# A minibinder at the helical surface of a DUF7344 protein

The starting design was a helical minibinder of 86 residues that rested its first and third helices against a DUF7344 domain-containing protein from Natrialbaceae. All structures and binding effects described here were computed, and would need experiments to confirm them.

Target sequence: MSELRSDHGDVETVFTMLADDRCRYVLRCLTEHETPISLAELATEVAIREHGTRPADIPADDTKQIHVTLYHKYIPKLAAAGCVTYDSDRGRVDTVESFDADIPAMLEAVSRSTDGH

Starting binder sequence: SLLKILFKVADIIHEKYAKGLLKEPFKDPSAREAQKKYLEALKKNPPGSNEVPDLFVLFMAALWRAARQGDKEAQEILAEAVKEAQ

Computed backbone of the complex, before any changes:
């Protein structure tokens, strides 16, 4: 077994994380917005999806809780899975394109099918 | 990005199940259980519904795990969807 396989994006882990509603909203936001994105902005976007409303109608404490949880739990998990990088100096999250050669090449052929309904 | 392709692969597999094109049982027990739950939910929430996203993504995780462990049906389904997503 090689460290290289554990450093690549683990597809099984990504799908398992998608079963968590917040993790799914995080991953959706990262595919739908320009990256790098600040962690604060990502928390706002996740809060919008969770509440189904405009940012002004979301309690500030809820957005703060999301921000803390992203920082301590979800961003580290996604980074360990090789899906994102986090720039702690700038507080920015970016998606990673360097995965197993077969999977990333396939992903770059994807059209913008946003049938997320 | 990888995330976009994984969503595309998932969409392809979901569409095949919704159209009844895939229904073969898996040898891996956890994949069979996840498939059963997903298909039952799909019958209750048919076309245009997104009422099953948790069950579907858990099925995708089980499918990927089964393929890693040698389940040939899972390997074939994933390989075809991966090819189609390109």
């Amino acid at each position: 077994m090689s460290e290289l396989r554990s450093d690549h994006g683990d597809v099984e882990t990504v799908f398992t994380m998608l079963a968590d509603d917040r993790c799914r909203y995080v991953l959706r936001c990262l595919t739908e917005h320009e990256t790098p994105i600040s962690l604060a902005e990502l928390a706002t976007e996740v809060a919008i999806r969770e509440h189904g409303t405009r940012p002004a109608d979301i309690p500030a404490d809820d957005t703060k809780q999301i921000h803390v949880t992203l920082y301590h739990k979800y961003i580290p998990k996604l980074a360990a899975a090789g899906c994102v990088t986090y720039d702690s100096d700038r507080g920015r999250v970016d998606t990673v394109e360097s995965f197993d050669a077969d999977i990333p090449a396939m992903l770059e052929a994807v059209s913008r099918s946003t049938d997320g309904h | 990005s990888l995330l976009k392709i994984l969503f595309k692969v998932a969409d392809i597999i979901h569409e095949k199940y919704a159209k009844g094109l895939l229904k073969e049982p898996f040898k891996d027990p956890s994949a069979r259980e996840a498939q059963k739950k997903y298909l039952e939910a799909l019958k209750k929430n048919p076309p245009g519904s997104n009422e099953v996203p948790d069950l579907f993504v858990l099925f995708m995780a089980a499918l990927w795990r089964a393929a890693r462990q040698g389940d040939k049906e899972a390997q074939e389904i994933l390989a075809e969807a991966v090819k189609e997503a390109q």

From the binder's first helix, Leu2, Leu3, Leu6, Phe7 and Ala10 covered a largely nonpolar target surface that included Phe15, Leu18, Leu27 and Ile103. The third helix added Val57, Leu58, Met60, Ala61 and Trp64, flanked by salt bridges from binder Asp54 to target Arg24 and from binder Arg65 to target Glu12. Each mutant was compared with its parent, the best design at that point.

## The first helix and the flanks

Following F7D, the binder was predicted to bind far more weakly. Its Phe7 had lain against target Leu18, Leu27, Arg28 and Thr31, and the mutant could not be placed reliably. Aspartate probably sacrificed that packing and brought a charge into nonpolar surroundings, a cost the nearby arginine apparently could not repay.

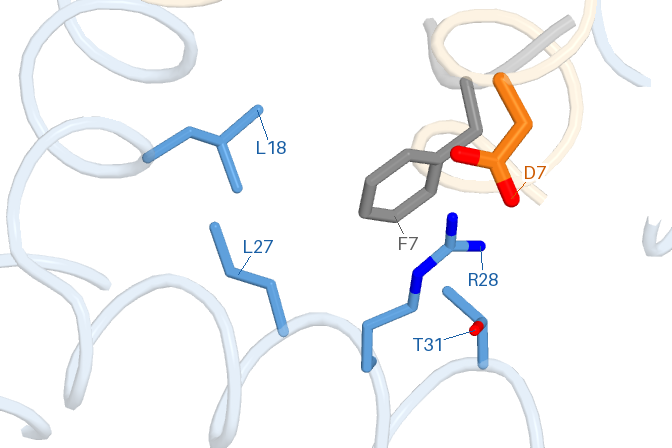
F7D overlaid on the parent's pose, with the old side chain gray, the new one orange, and target Leu18, Leu27, Arg28 and Thr31 blue. Only one of the repeated predictions is pictured each time, with dashes for its possible hydrogen bonds; the discussion ignores those that don't recur across predictions.

L2A+R65N likely made a poorer binder than the parent. Binder Leu2 had touched target Phe99 and Ile103, while Arg65 had paired with target Glu12. No dependable arrangement emerged for the mutant. Either the shorter nonpolar side chain or the missing charge could have been responsible.

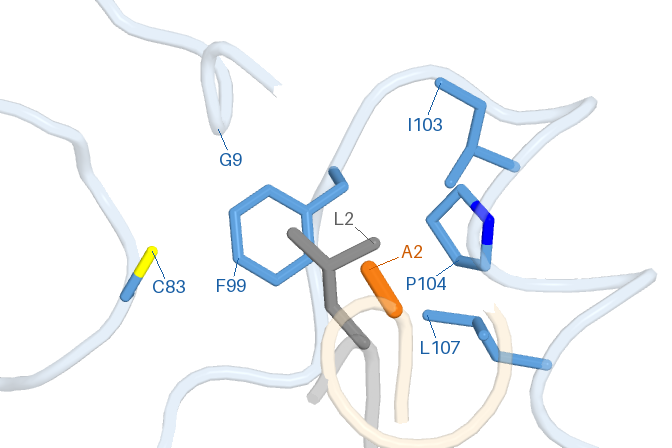
L2A overlaid on the parent's pose, near target Phe99, Ile103 and Pro104.

With V82Y+Q86F, the design likely ranked far below the parent as a binder. Neither Val82, in the binder's fourth helix, nor its terminal Gln86 had held a steady contact with the target, and the mutant's placement was uncertain. The contacts did not explain the loss.

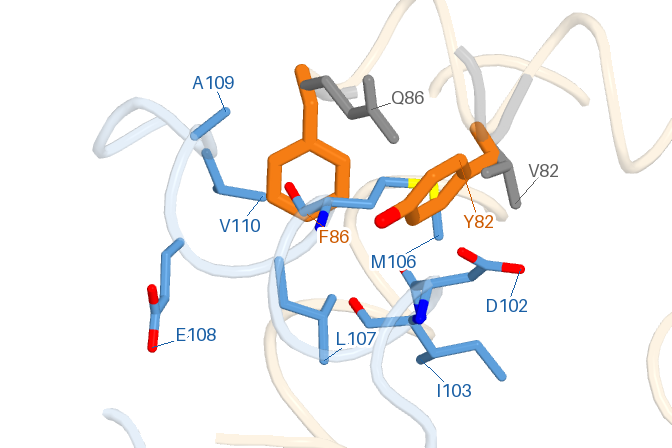
V82Y+Q86F overlaid on the parent's pose, with target Ile103, Met106, Leu107 and Val110.

The predicted effect of N50Y+A85I on affinity was strongly detrimental. Binder Asn50 and Ala85 had also lacked consistent partners on the target, and the mutant gave no trustworthy complex. Both changes added bulk, but neither could be singled out as the cause.

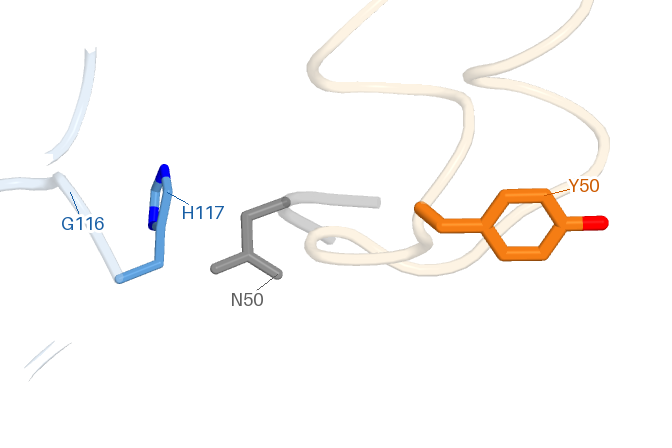
N50Y overlaid on the parent's pose, with target Gly116 and His117.

## The nonpolar face of the third helix

Where V57I was made, the binder's computed affinity slipped. Its Val57 had sat against target Leu18 and Ala19, whereas the isoleucine mutant had no well-defined binding position. Isoleucine keeps valine's branch next to the backbone and adds a carbon, so that particular shape may have fitted poorly.

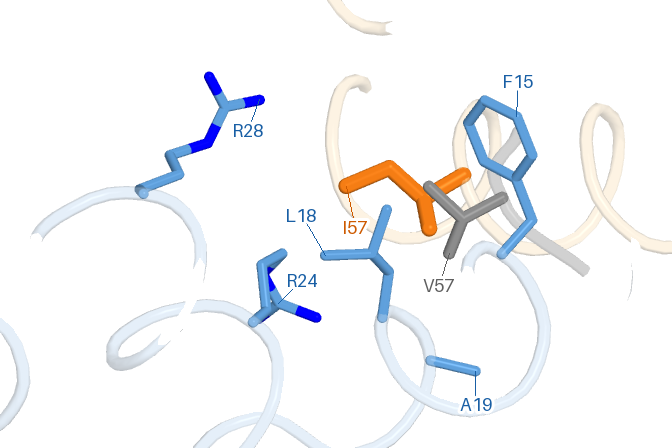
V57I among target Phe15, Leu18, Ala19, Arg24 and Arg28.

With W64K+Q86L, the modelled complex seemed much more loosely bound. Binder Trp64 had leaned on target Val11, while Gln86 had no lasting contact, and the mutant's geometry was unresolved. Trading a broad aromatic ring for a flexible, charged chain was a plausible cause, although that change was not tested alone.

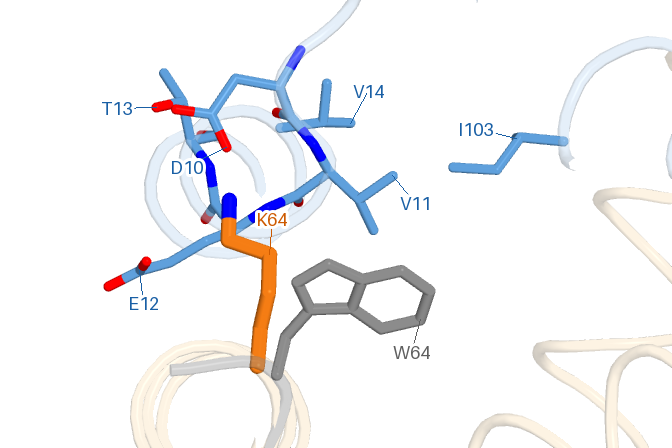
W64K overlaid on the parent's pose, near target Val11, Glu12 and Val14.

## The amino terminus and the patch around target Arg24

Following S1N+K4L, the binder was expected to bind more weakly. Its Ser1 had only grazed target Thr95, and its Lys4 had rested on target Thr31. Without a reliable structure for the mutant, these peripheral contacts offered no clear explanation, and the starting design remained the parent.

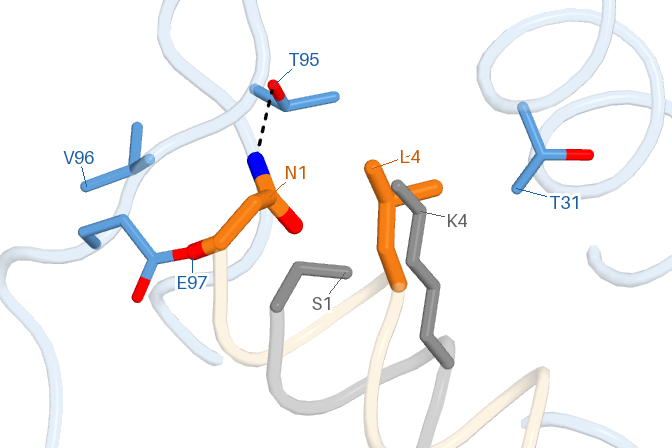
S1N+K4L beside target Thr31, Thr95, Val96 and Glu97.

L2Q+P53L likely made a better binder than the parent. Binder Gln2 lay against target Asp100, where leucine had met Phe99 and Ile103. Binder Leu53 brushed target Arg24, whereas proline had made no steady contact, and binder Ala61 lost its contact with target Phe15. Glutamine may have suited the polar rim, or removing proline may have eased the third helix. Both changes were carried forward.

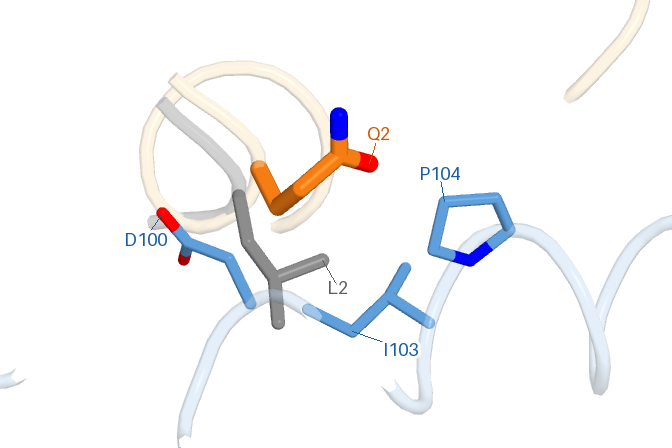
L2Q near target Asp100, Ile103 and Pro104, with the old binder overlaid on the new pose.

With N50F, the design likely ranked far below its new parent as a binder. In that parent, binder Asn50 formed hydrogen bonds with target Asp21, Arg24 and Tyr25. Phenylalanine merely lay against Tyr25. Its ring could not replace the donor and acceptor of an amide, a loss that probably outweighed the restored contact between binder Ala61 and target Phe15.

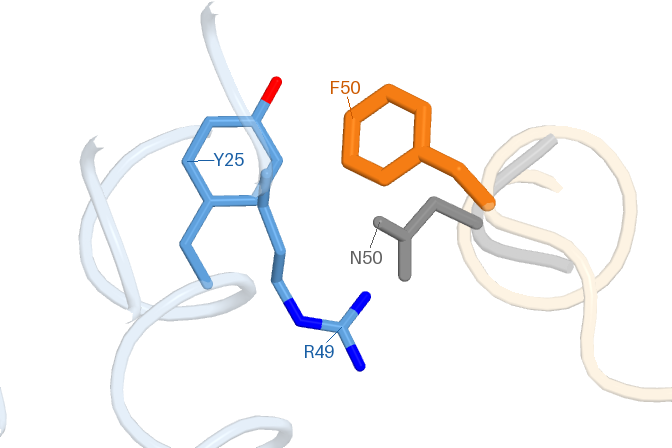
N50F near target Tyr25 and Arg49, with the old binder overlaid on the new pose.

The computed effect of L3H+V57R on affinity was severely detrimental. Binder His3 kept leucine's contacts with target Thr31 and Phe99, but lost Leu27 and a backbone hydrogen bond to Asp100. Binder Arg57 still reached target Leu18 and Ala19, yet brought positive charge close to Arg24 and Arg28. The binder shifted, parting its Phe7 from target Leu27 and breaking the salt bridge from its Asp11 to target Arg28. Repulsion and poorer packing may both have contributed.

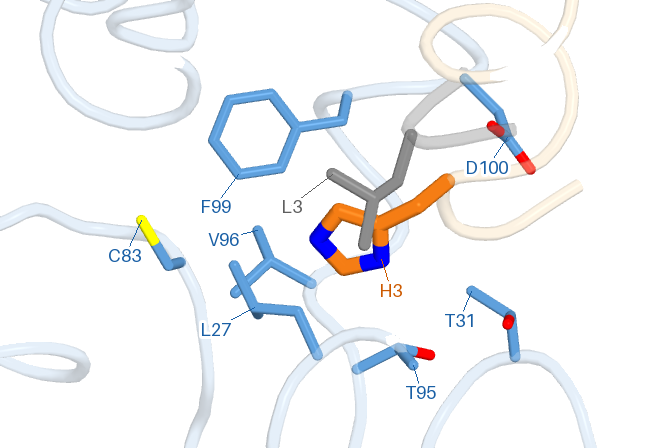
L3H among target Leu27, Thr31, Phe99 and Asp100.

Where D54S was made, the binder's predicted affinity climbed. Its Asp54 had formed a salt bridge with target Arg24, but close to the like charge of target Asp21. Serine formed hydrogen bonds with both and with the backbone of target Ala19, against which it also packed. Binder Leu58 gained a contact with target Thr16. A small neutral hydroxyl apparently suited this patch of mixed charge better than a carboxylate, and D54S was kept.

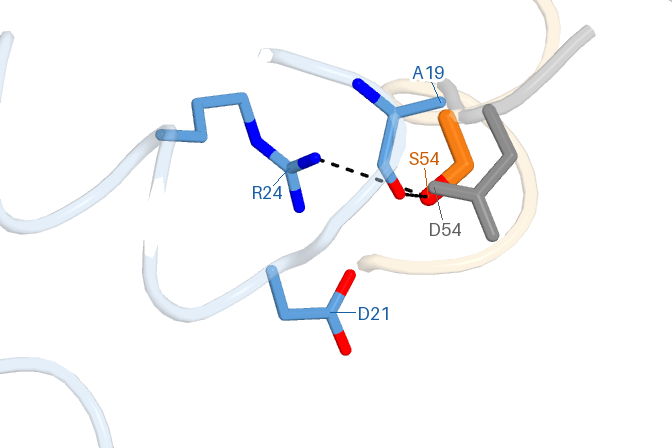
D54S beside target Ala19, Asp21 and Arg24.

With Q2N, the modelled complex seemed about as tightly bound as before. Binder Gln2, which touched target Phe99 in this parent, gave way to an asparagine that formed a hydrogen bond with target Asp100 and lay against Ala101. The shorter amide appeared to exchange one rim contact for others of similar worth, and glutamine stayed.

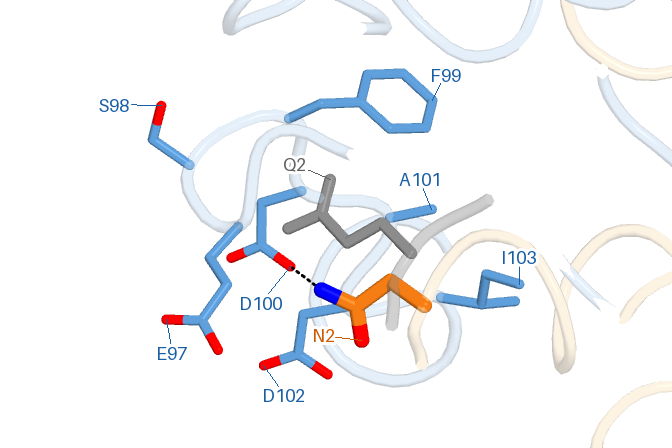
Q2N near target Phe99, Asp100 and Ala101.

## The centre, around target Phe15 and Leu18

Following F7W+M60L, the binder was predicted to bind more weakly. Its Trp7 kept target Leu18 and Arg28 and reached Arg24, but gave up Leu27 and Thr31. Its Leu60 met target Phe15 as methionine had. Binder Leu3, Leu6 and Ala10 lost contact with target Leu27, Val14 and Phe15, respectively. The larger ring may have unseated the first helix, though a contribution from M60L could not be excluded.

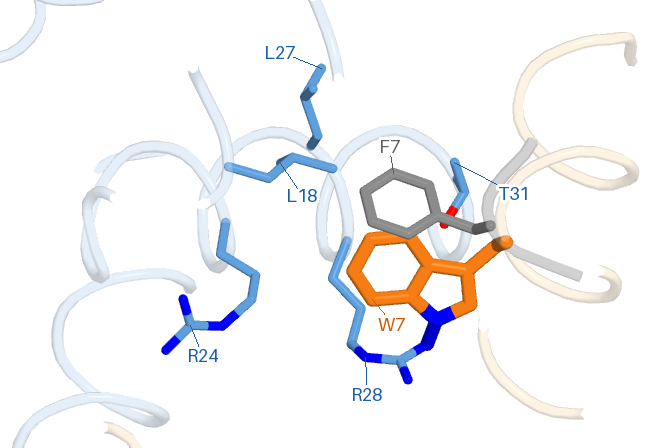
F7W among target Leu18, Arg24, Leu27, Arg28 and Thr31.

V57Y likely gave a better binder than the parent. Tyrosine retained valine's contacts with target Phe15, Leu18 and Ala19 and extended to Arg24. Binder Gln2 gained target Asp100 and Ile103, and binder Ala61 replaced Ala10 against target Phe15, while binder Ser54 lost its packing with target Ala19 and its hydrogen bond to Asp21. A flat, uncharged ring can lie along an arginine, which may explain why tyrosine fared better than branched isoleucine or positive arginine, although those were tried in earlier parents. V57Y was carried forward.

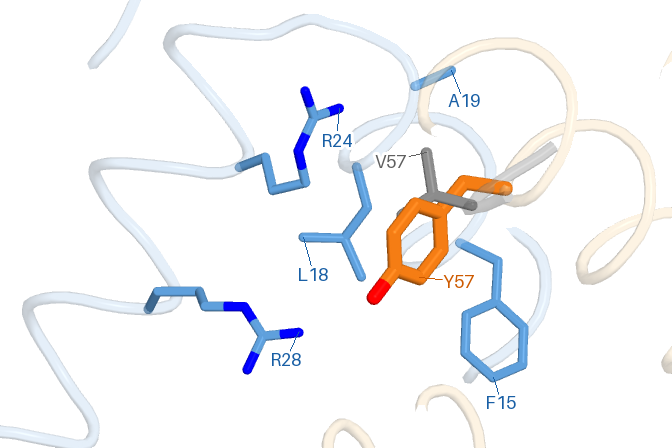
V57Y among target Phe15, Leu18, Ala19, Arg24 and Arg28.

With A61G, the design likely ranked alongside the parent as a binder. Binder Ala61 had rested on target Phe15, whereas glycine only skimmed Phe15 and Glu12. The alanine contact, which had come and gone in earlier mutants, seemed to contribute little. The change was not adopted.

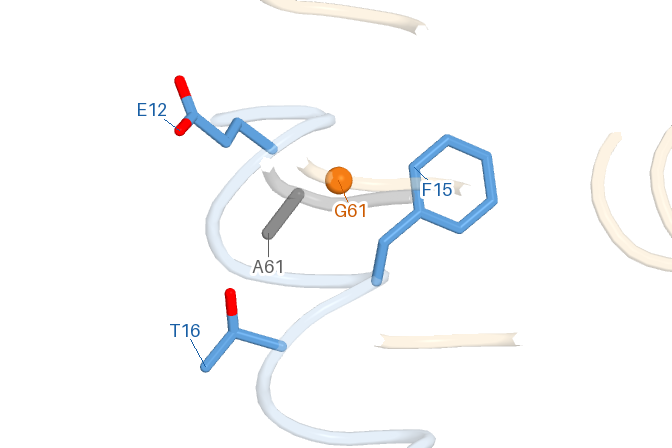
A61G beside target Glu12, Phe15 and Thr16.

No appreciable effect on affinity was expected from Q2E+F7L. Binder Glu2 left glutamine's partners, target Asp100, Ile103 and Pro104, for Ser98 and Phe99, forming a hydrogen bond with the latter's backbone. Binder Leu7 kept target Leu18, Arg28 and Thr31 but not Leu27, and binder Leu6 gained target Phe99. In this pairing, leucine seemed to preserve enough of phenylalanine's nonpolar packing. The parent was retained.

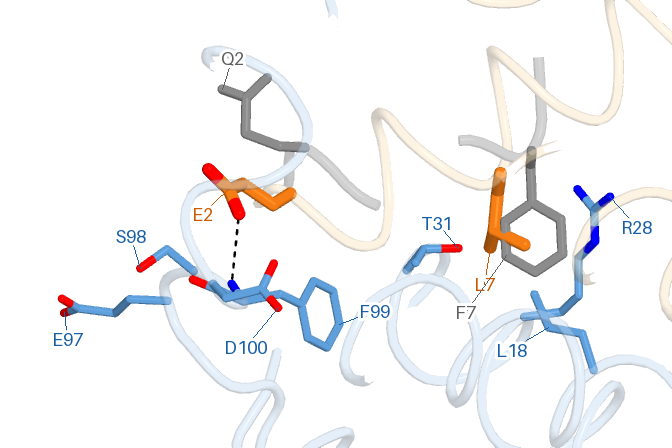
Q2E+F7L with target Leu18, Arg28, Thr31, Ser98, Phe99 and Asp100.

## The edge near target Glu12 and Val110

Where R68M was made, the binder's computed affinity was preserved. Its Arg68 had made only glancing contact with target Glu12 and Val110, and methionine settled against Val110. Binder Leu78 moved from that valine to target Leu107, and binder Val82 gained target Pro104. The packing seemed to be redistributed without net benefit, and the change was not kept.

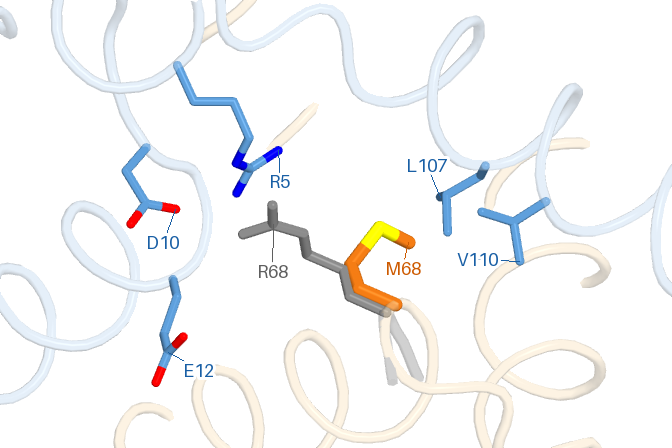
R68M near target Glu12, Leu107 and Val110.

With R65K+A79G, the predicted complex seemed about as tightly bound as the parent's. Binder Lys65 still lay against target Glu12 but lacked arginine's salt bridge. Binder Ala79 had touched target Ser111, whereas glycine scarcely reached Leu107, and binder Leu78 lost target Val110. These edge contacts appeared dispensable, perhaps because water competes well for an exposed ion pair. Neither change was taken up.

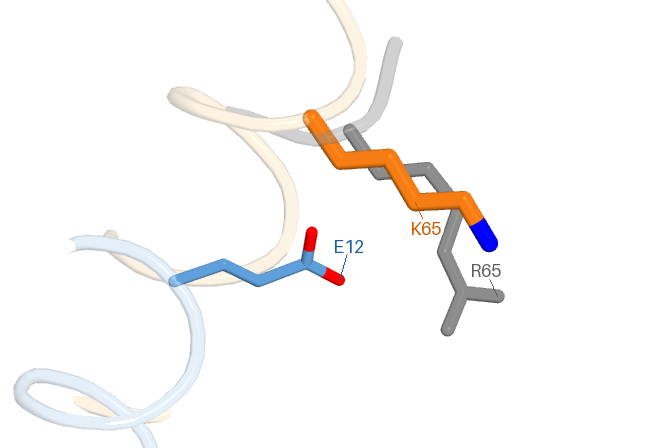
R65K beside target Glu12.

Following A67Y, the binder was expected to bind about as strongly as before. Its Ala67 had just reached target Val110, and tyrosine lay on target Met106 instead. Binder Gln2 gained contacts with target Ser98 and Phe99, while binder Leu78 again lost target Val110. This edge apparently had room for a ring but offered no net reward, so the parent stood.

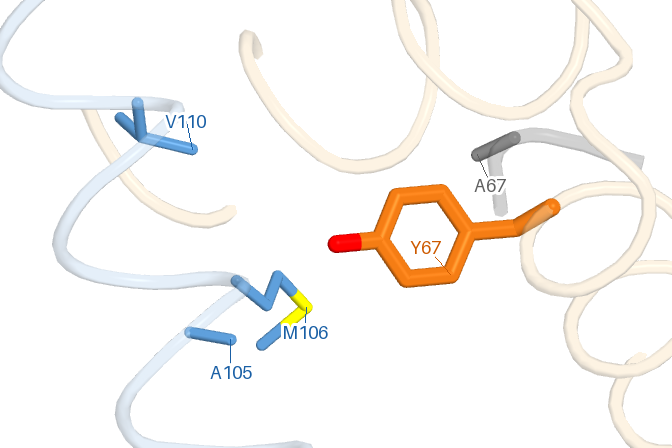
A67Y near target Ala105, Met106 and Val110.

## The interface as a whole

The best design of the series carried L2Q+P53L+D54S+V57Y. It was predicted to bind far better than the starting design, and its interface was modelled with confidence.

Final binder sequence: SQLKILFKVADIIHEKYAKGLLKEPFKDPSAREAQKKYLEALKKNPPGSNEVLSLFYLFMAALWRAARQGDKEAQEILAEAVKEAQ

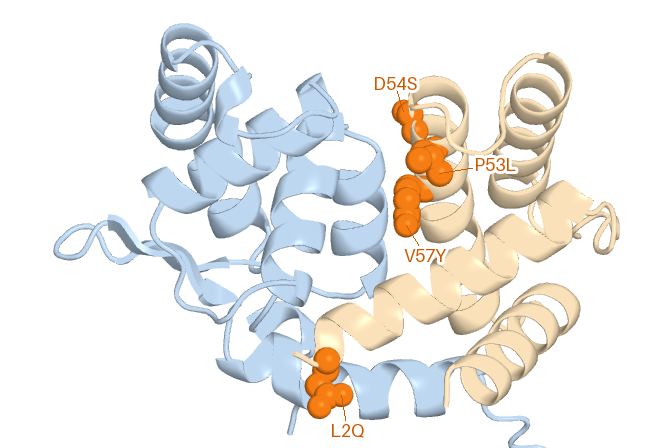
The final complex, with the target pale blue, the binder pale orange and the side chains of L2Q+P53L+D54S+V57Y as orange spheres.

The predictions favored a nonpolar core over target Val11, Phe15, Leu18, Ala19 and Leu27. Binder Leu3, Leu6, Phe7, Tyr57 and Trp64 supplied much of it, with Trp64 also reaching target Met106, Leu107 and Val110. Binder position 7 suited phenylalanine or, in one paired change, leucine. Position 57 did best with tyrosine, which spanned the core and target Arg24.

Beside target Asp21, Arg24 and Tyr25, the predictions favored small, neutral side chains able to form hydrogen bonds, namely binder Asn50 and Ser54. Binder Gln2 and Leu53 were favored as a pair, and position 2 accepted other polar residues. Binder positions 61, 67, 68 and 79 tolerated the substitutions tried without gain, as position 65 did lysine.

The predictions weighed against aspartate at binder positions 7 and 54, an aromatic ring at 50 and isoleucine at 57. On the less direct evidence of paired changes, they also discouraged histidine at 3, tryptophan at 7, positive charge at 57 or 64, and aromatic rings at both 82 and 86.